Substitutions in a minibinder against an excisionase-family DNA-binding protein

A tyrosine sits at the centre of this site, on a helix that also presents a proline and several basic side chains. It belongs to the target, an excisionase-family DNA-binding domain protein from Paraburkholderia. The binder is a helical miniprotein of 77 residues. All structures and outcomes here are computed rather than measured, with each effect judged by comparing predicted interfaces.

Target sequence: MTLQADRPQSVKLHRIKNAALLLGVSKPTIYRLVRAGELTLVKLGRRASAITDDSLCAFIASHTQIVGEGSSTGS

Starting design: MSVDEVLHVMEKMDYYRARIKRRNTLALKRRFRRNFLLFERMMSEIAADPGNEPAFGFFGEEDREYYREEFLRIMSQ

The two are predicted to dock like this:
């Protein structure tokens, strides 16, 4: 709180460089995903932008496939 | 000039940087330099007209600074 913050208002943001690292893609690819509506960009000013954590997590979830468990789980 | 053209130039810089990392040749450094100079020109044109802010405002000083640092590092190798 510092850490336990109540961060009810804090929106976690990822700078473009970090979002690219997290997804394993280039910075231009991040900008293309924003233009496609796949990620949400927040302007921090004329000099900086960031990606919302919510959109990043949603993108990852929608493009994540559970591999190796789906078939062998048995039902 | 379109956003896609700027992104393409950034992709070219990223590509040549990766190739230089594997094998640093003068030809590859010249190709990186060419794309960096083009990128700087594009960013300057964008910054010169406030009417560009709605379409290009997410390209910022951080991107220019990032590639300027990379350019200086590569040319000093």
């Amino acid at each position: 709180m510092t850490l336990q913050a109540d961060r009810p208002q804090s929106v976690k943001l990822h700078r473009i460089k970090n979002a690219a690292l997290l997804l394993g893609v280039s910075k231009p690819t991040i900008y293309r995903l924003v233009r496609a509506g796949e990620l949400t960009l927040v302007k921090l000013g004329r000099r900086a932008s960031a990606i919302t954590d919510d959109s990043l997590c949603a993108f990852i979830a929608s493009h994540t496939q559970i591999v190796g468990e789906g078939s062998s789980t048995g039902s | 000039m379109s956003v896609d053209e700027v992104l393409h130039v950034m992709e070219k810089m990223d590509y040549y940087r990766a190739r230089i990392k594997r094998r640093n040749t003068l030809a590859l450094k010249r190709r990186f330099r060419r794309n960096f100079l083009l990128f700087e020109r594009m960013m300057s044109e964008i910054a010169a007209d406030p009417g560009n802010e709605p379409a290009f405002g997410f390209f910022g000083e951080e991107d220019r600074e990032y590639y300027r640092e990379e350019f200086l590092r590569i040319m000093s190798q």

At the start, binder helix 1 lays Val3, Leu7 and Met10 along target Pro28, Tyr31, Arg32 and Arg35, while its Asp4 and Glu11 form salt bridges to this stretch. Binder Phe58, Phe59 and Asp63 also gather around target Tyr31. On helix 4, binder Glu61 lies against target Arg47, and binder Glu62 pairs with target Arg15.

1. Mutant E53V comes out at parity with the starting design in predicted affinity. Binder Glu53, on helix 3, only grazes target Lys43 and Arg46, and valine keeps just the faint contact with the lysine. The acid forms no salt bridge to begin with, which may be why removing it matters so little. The starting design is kept.

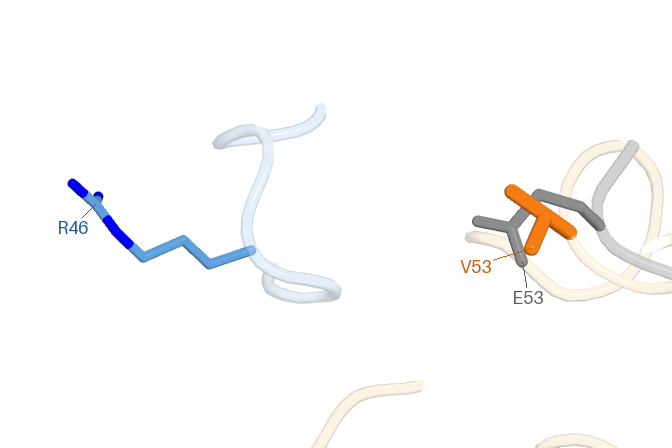
E53V near target Arg46, with the old side chain in gray, the new one in orange and the target in blue. Throughout, dashed lines are the polar contacts of just the one model drawn; the text goes by what most predictions agree on, which may be fewer bonds.

2. The predicted binding outcome for M10F/E11Y, compared with the starting design, is a loss. On binder helix 1, Met10 rests on target Pro28 and Tyr31, and Glu11 touches target Pro28 and pairs with Arg32. The mutant cannot be placed reliably, so its contacts are unknown. Crowding by the rings and removal of the charge are both plausible causes. Neither substitution is kept.

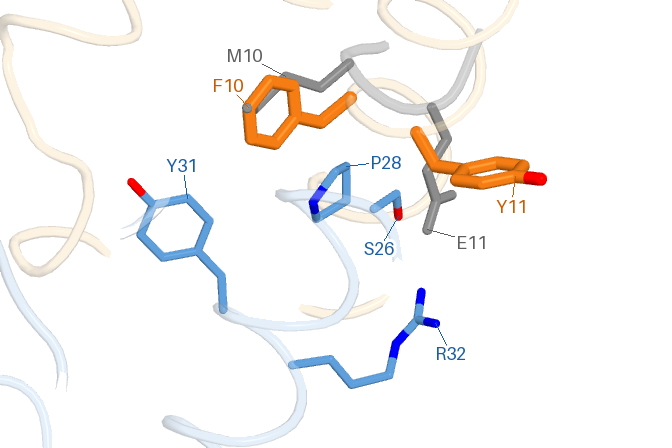
M10F/E11Y with target Ser26, Pro28, Tyr31 and Arg32.

3. With D14E/F58Y in place, predicted binding is far stronger than for the starting design. On binder helix 1, Asp14 hardly reaches target Ser26 and Pro28, whereas glutamate, one methylene longer, settles against both. On helix 3, binder Tyr58 keeps the phenylalanine's contacts with target Tyr31, Arg35 and Leu41 and adds a backbone hydrogen bond to Ser49. Binder Glu61 also gains a main-chain hydrogen bond with target Arg47. This mutant alone cannot apportion the credit, and both substitutions are carried forward.

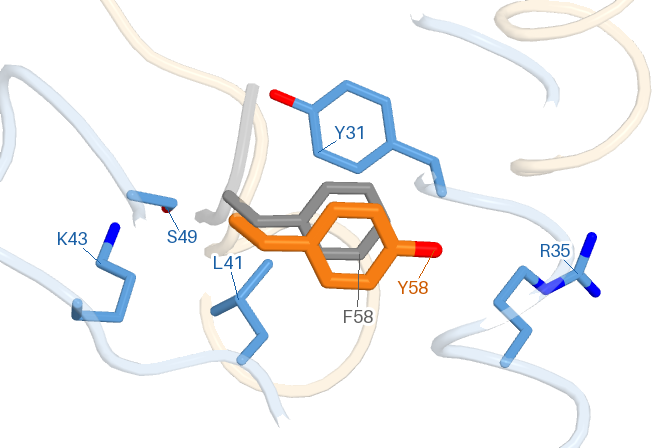
F58Y among target Tyr31, Arg35, Leu41, Lys43 and Ser49.

4. Mutant E14V gives a large loss of predicted affinity against the best design so far. Valine still touches target Ser26 and Pro28, but binder Tyr58 loses its contact with target Leu41 and its backbone bond to Ser49. A short, branched, uncharged side chain may seat helix 1 differently, with effects across the interface. Binder Glu14 stays.

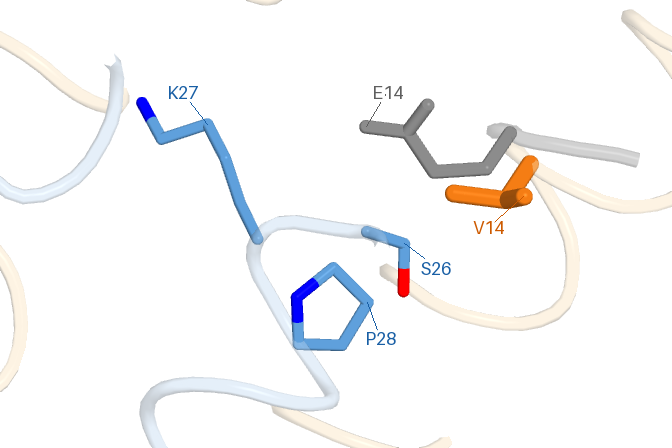
E14V beside target Ser26, Lys27 and Pro28.

5. The computed binding outcome for Y58F, set against the best design so far, is a wash. Phenylalanine keeps target Tyr31, Leu41 and the backbone bond to Ser49, but lets go of Arg35. Binder Glu65 gains a salt bridge to target Arg47 as binder Glu61 loses its main-chain bond there. The hydroxyl looks dispensable, and since this mutant is simply the start plus D14E, the gain in mutant 3 appears to come mainly from that substitution. Binder Tyr58 is retained.

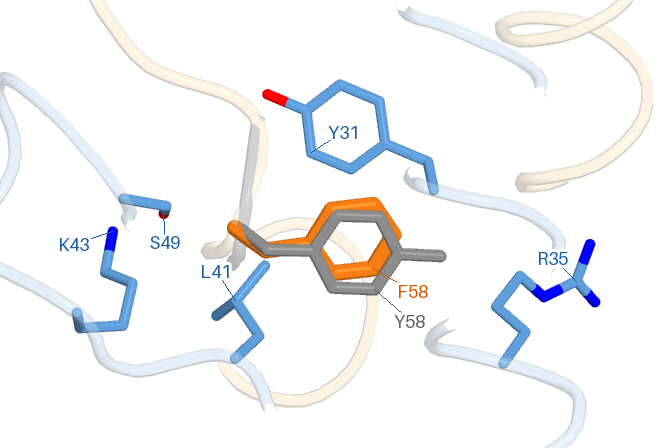
Y58F with target Tyr31, Arg35, Leu41, Lys43 and Ser49.

6. With Y67Q in place, modelled binding is far weaker than for the best design so far. Binder Tyr67, on helix 4, only brushes target Lys27 and Pro28, and the mutant has no dependable bound arrangement. Such light contacts do not explain the result, though the ring might support the binder's own fold. The tyrosine stays.

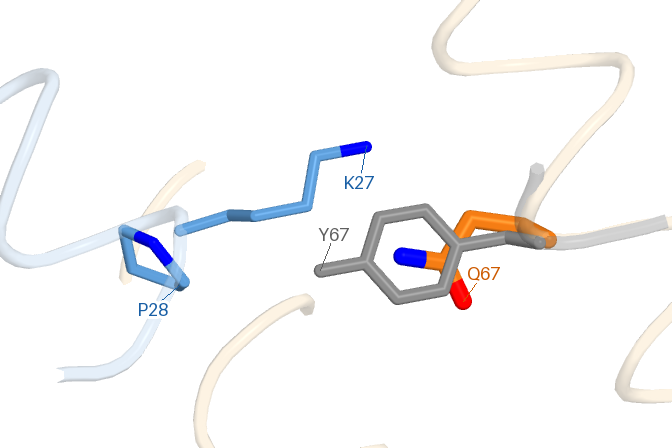
Y67Q near target Lys27 and Pro28.

7. Mutant E11Y/E62Q shows a large drop in predicted affinity from the best design so far. Binder Tyr11 stays on target Pro28 but trades the salt bridge with Arg32 for a hydrogen bond to Thr29. Binder Gln62 leaves target Arg15 and Ala48 and bonds to Tyr31. Binder Asp4 also parts from target Arg32, and the backbone bonds to target Ser49 and Arg47 disappear. Neutral hydrogen bonds seem a poor exchange for charge pairs on this basic surface, and the mutant is set aside.

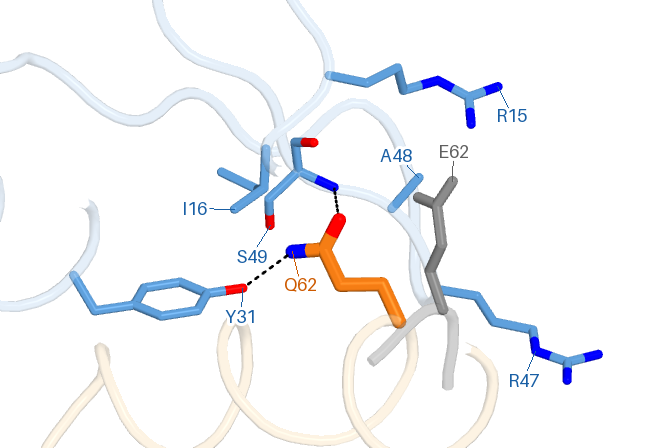
E62Q with target Arg15, Tyr31, Arg47, Ala48 and Ser49.

8. For G57A, the expected binding outcome relative to the best design so far is a draw. Binder Gly57, on helix 3, makes a backbone hydrogen bond to target Lys43, while alanine merely skims Lys43 and Ser49. There is apparently room for a methyl group, and the lost bond seems to count for little. Glycine is kept.

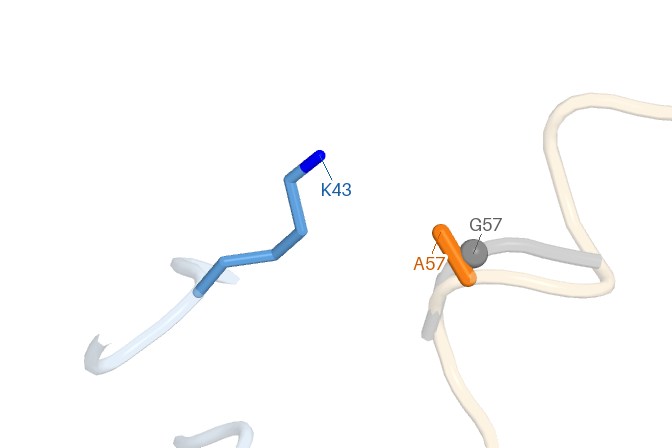
G57A next to target Lys43.

9. With E11N/E61Y in place, binding is predicted to be much weaker than for the best design so far. Binder Tyr61 preserves both the packing and the main-chain bond with target Arg47. Binder Asn11 still meets target Pro28 but has no salt bridge to Arg32, and binder Asp4 again loses that arginine too. The contacts point toward position 11, although the charge removed at 61 may also matter. Both glutamates stay.

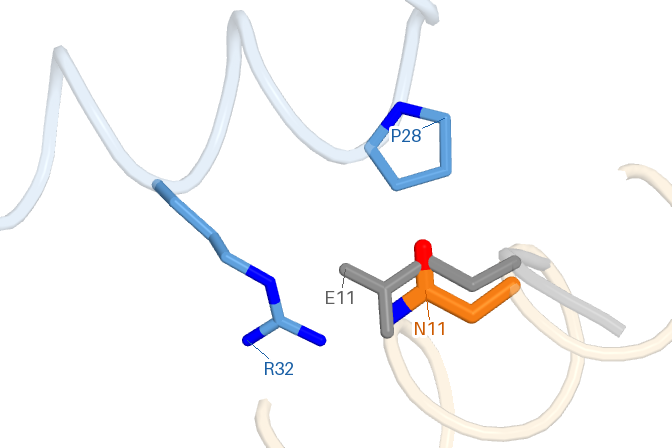
E11N with target Pro28 and Arg32.

10. Mutant M10L/Y58F brings a large loss in predicted affinity relative to the best design so far. Binder Leu10 touches target Pro28 but no longer reaches Tyr31 as methionine does. Binder Phe58 makes the same contacts as in mutant 5, where it is neutral, so M10L is the likely cause. The longer, unbranched methionine seems better shaped to span both target rings. Neither substitution is carried forward.

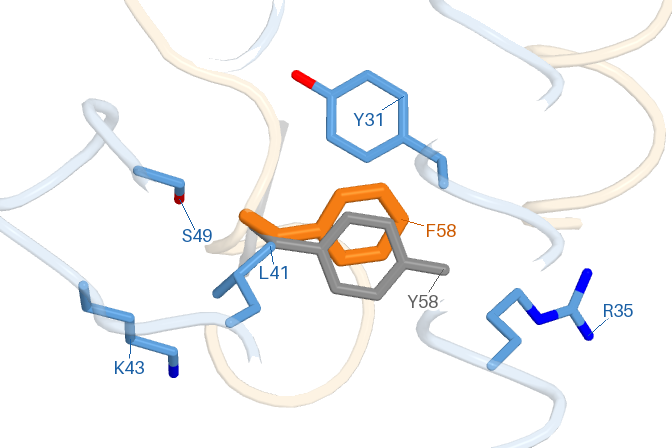
Y58F amid target Tyr31, Arg35, Leu41, Lys43 and Ser49.

11. The modelled binding outcome for D63H, with the best design so far as reference, is a large loss. Binder Asp63, on helix 4, forms a salt bridge with target Lys27 and both touches and hydrogen-bonds to Tyr31. The histidine mutant's position on the target is uncertain. A bulkier, mostly neutral ring probably cannot serve the lysine and the tyrosine together as a compact carboxylate does. Aspartate stays.

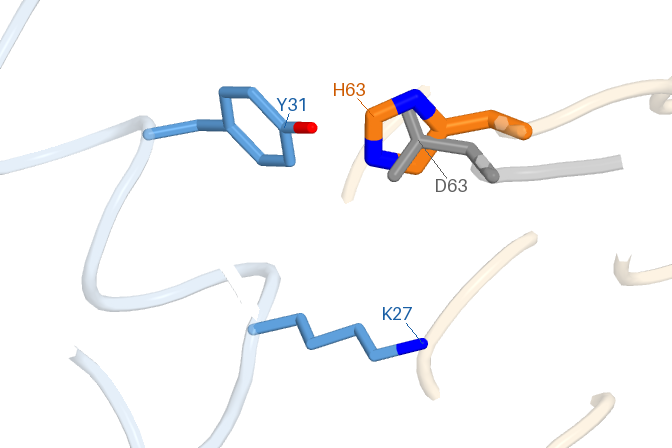
D63H with target Lys27 and Tyr31.

12. With V3W/D63T in place, computed binding falls far below that of the best design so far. Binder Val3, early in helix 1, normally leans on target Arg35, and threonine at 63 removes the charge that pairs with target Lys27. No trustworthy placement emerges. The result agrees with a need for binder Asp63, but the large tryptophan could contribute as well. Both substitutions are dropped.

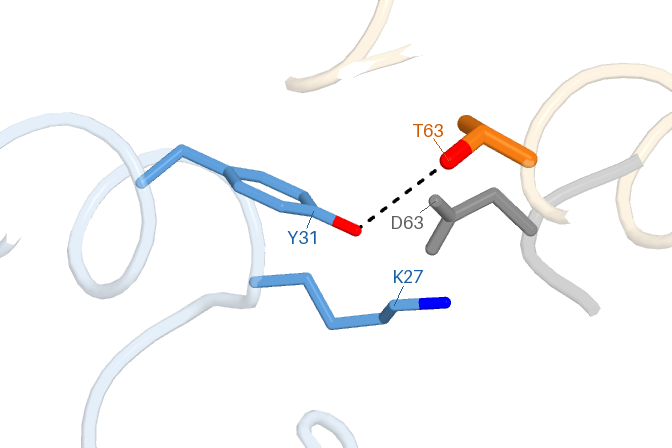
D63T beside target Lys27 and Tyr31.

13. Mutant L7I yields a gain in predicted affinity over the best design so far. On binder helix 1, isoleucine sits against target Pro28, Tyr31 and Arg32 just as leucine does, and binder Tyr58 newly contacts target Val34. Moving the branch closer to the backbone may let the nonpolar surfaces nest more closely. L7I is carried forward with D14E/F58Y.

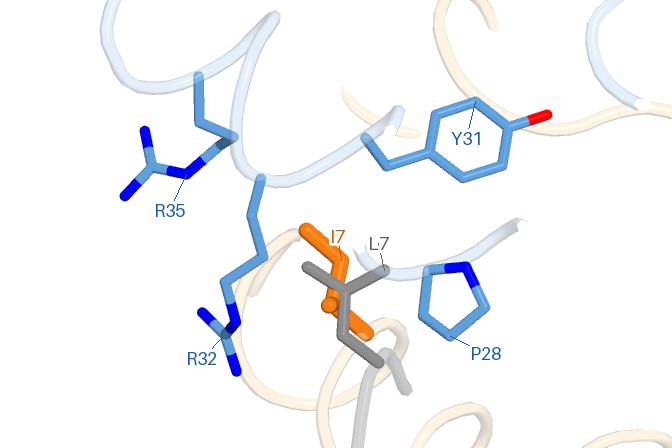
L7I against target Pro28, Tyr31, Arg32 and Arg35.

14. The predicted binding outcome for E11H/E62R, next to the best design so far, is a heavy loss. Binder His11 touches target Pro28 and Thr29 without bridging to Arg32, which binder Asp4 also releases. Binder Arg62 puts a positive charge close to target Arg15, where glutamate offers a salt bridge. Lost attraction and added repulsion probably combine, and the mutant is not kept.

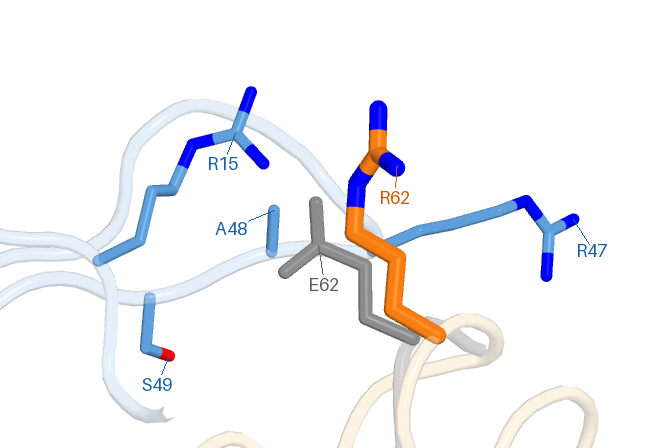
E62R with target Arg15, Arg47, Ala48 and Ser49.

15. With D4L/E61P in place, binding is expected to be weaker than for the best design so far. Binder Leu4 lies against target Arg35 but cannot reproduce the aspartate's salt bridges to Arg32 and Arg35. Binder Pro61 still touches target Arg47, yet binder Tyr58 loses its backbone bond to target Ser49, and binder Glu62 slips off target Ala48. The cost could come from the missing charges or from proline constraining the backbone. Neither substitution is kept.

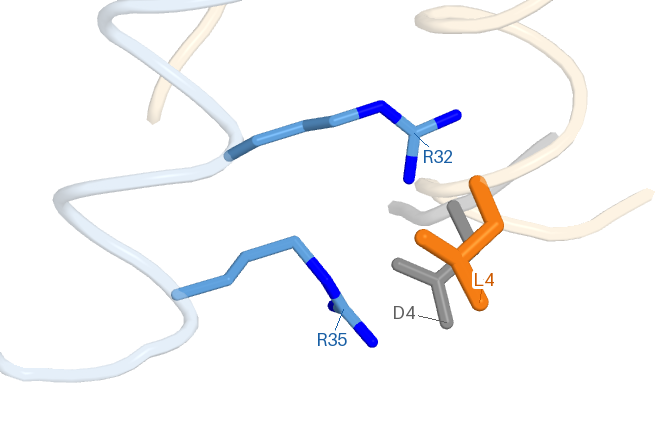
D4L near target Arg32 and Arg35.

16. Mutant I7Q/Y58V produces a steep fall in predicted affinity from the best design so far. Binder Ile7 covers target Pro28, Tyr31 and Arg32, while binder Tyr58 covers target Tyr31, Val34 and Arg35 and makes backbone bonds to Tyr31 and Ser49. The mutant cannot be positioned with confidence. A polar amide at 7 and a short side chain at 58 plausibly strip nonpolar cover from the central tyrosine. The pair is set aside.

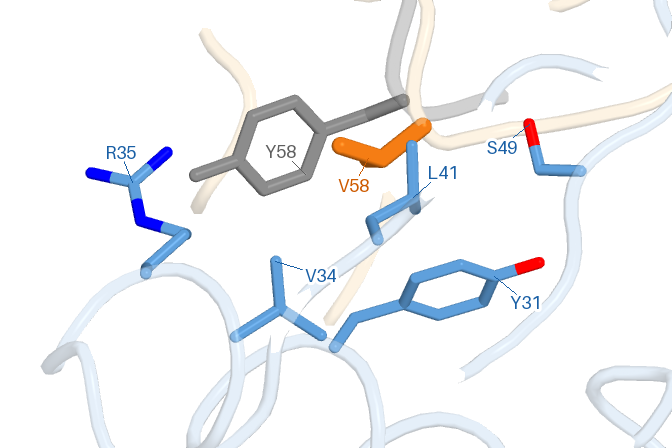
Y58V with target Tyr31, Val34, Arg35, Leu41 and Ser49.

17. The computed binding outcome for F56N/Y58M, compared with the best design so far, is a gain. On binder helix 3, Phe56 only grazes target Lys43 and Arg46, whereas Asn56 makes a backbone hydrogen bond to that lysine, as binder Phe59 now does too. Binder Met58 retains the packing against target Tyr31, Val34 and Arg35 and the backbone bond to Ser49, though not the one to Tyr31. A flexible methionine and a smaller neighbour may let this segment settle against the target strand, but their effects are not separated. Both are carried forward.

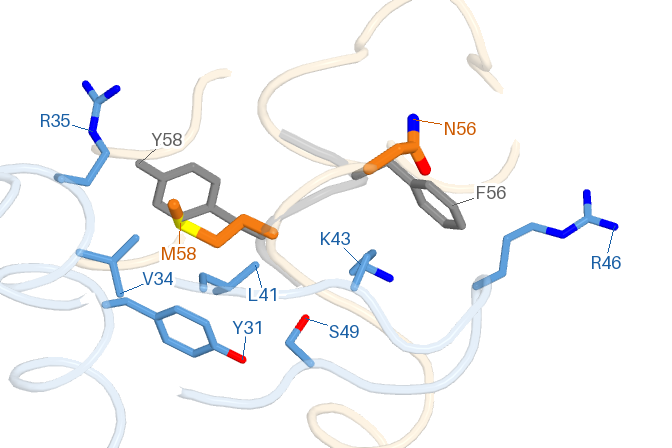
F56N/Y58M with target Tyr31, Val34, Arg35, Lys43, Arg46 and Ser49.

18. With E61Q/E62K in place, predicted binding is far weaker than for the best design so far. Binder Gln61 keeps the glutamate's contacts with target Arg47. Binder Lys62 faces target Arg15 with a like charge and gives up the salt bridge, the main-chain bond to Arg47 and the contact with Ala48. Binder Phe59 also loses its bond to target Lys43. As in mutant 14, charge reversal at 62 is a likely contributor, though it is not isolated. Both glutamates stay.

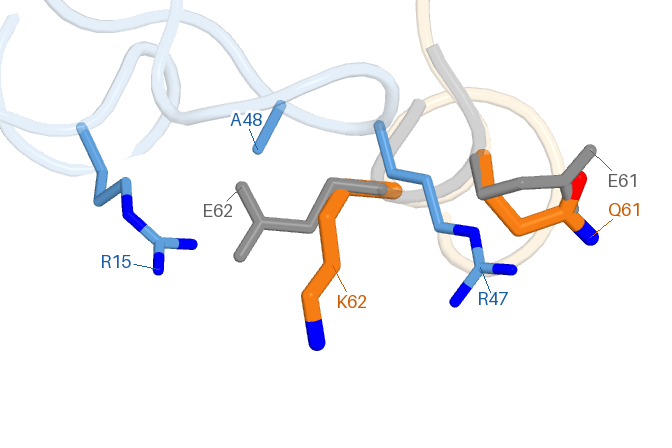
E61Q/E62K beside target Arg15, Arg47 and Ala48.

19. Mutant I7Q/E62F registers a large loss of predicted affinity against the best design so far. It makes binder position 7 polar where it meets target Pro28, Tyr31 and Arg32, and removes the acid that pairs with target Arg15. The modelled complex is too uncertain to show new contacts, and either change could be responsible. Neither is kept.

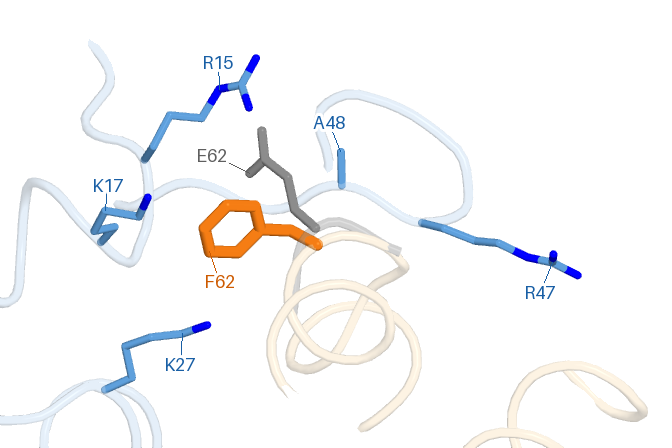
E62F with target Arg15, Lys17, Lys27, Arg47 and Ala48.

The best design overall is mutant 17, which differs from the start by L7I/D14E/F56N/F58M. It is predicted to bind far more strongly than the start, with a confidently modelled interface.

Final design: MSVDEVIHVMEKMEYYRARIKRRNTLALKRRFRRNFLLFERMMSEIAADPGNEPANGMFGEEDREYYREEFLRIMSQ

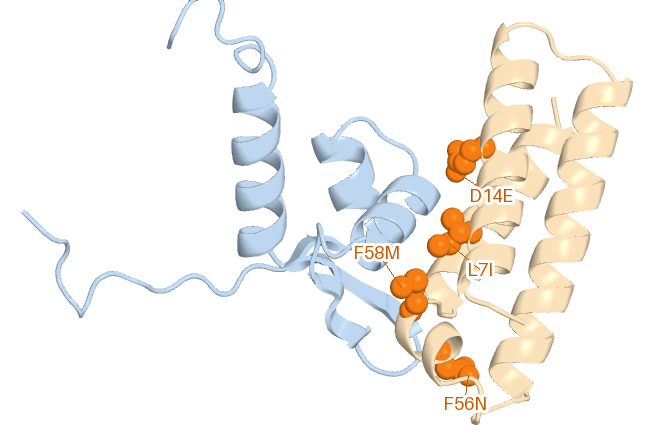
The whole final complex, with the target in pale blue, the binder in pale orange and the side chains that differ from the start as orange spheres.

The predictions favor a binder that wraps target Pro28 and Tyr31 in well-fitted nonpolar side chains. On the binder, that means isoleucine over leucine at 7, methionine at 10, and a sizeable hydrophobic residue at 58 beside Phe59. Position 58 need not be aromatic: phenylalanine and tyrosine perform alike, and methionine together with Asn56 does better than tyrosine with Phe56. Glutamate at 14, reaching target Ser26 and Pro28, is preferred to the shorter aspartate or valine.

Around this core, the predictions favor acids facing the target's basic residues: binder Asp4 for target Arg32 and Arg35, binder Glu11 for target Arg32, binder Glu62 for target Arg15, and binder Asp63 for target Lys27 as well as Tyr31. Of these, only Asp63 is changed on its own, so the case for the others rests on paired substitutions. Backbone hydrogen bonds to target Lys43, Arg47 and Ser49 complete the interface, and the binder tolerates valine at 53 or alanine at 57. The predictions argue against neutralizing or reversing the paired acids, making the core shorter or more polar, and replacing binder Tyr67 with glutamine, however slight its contact with the target appears.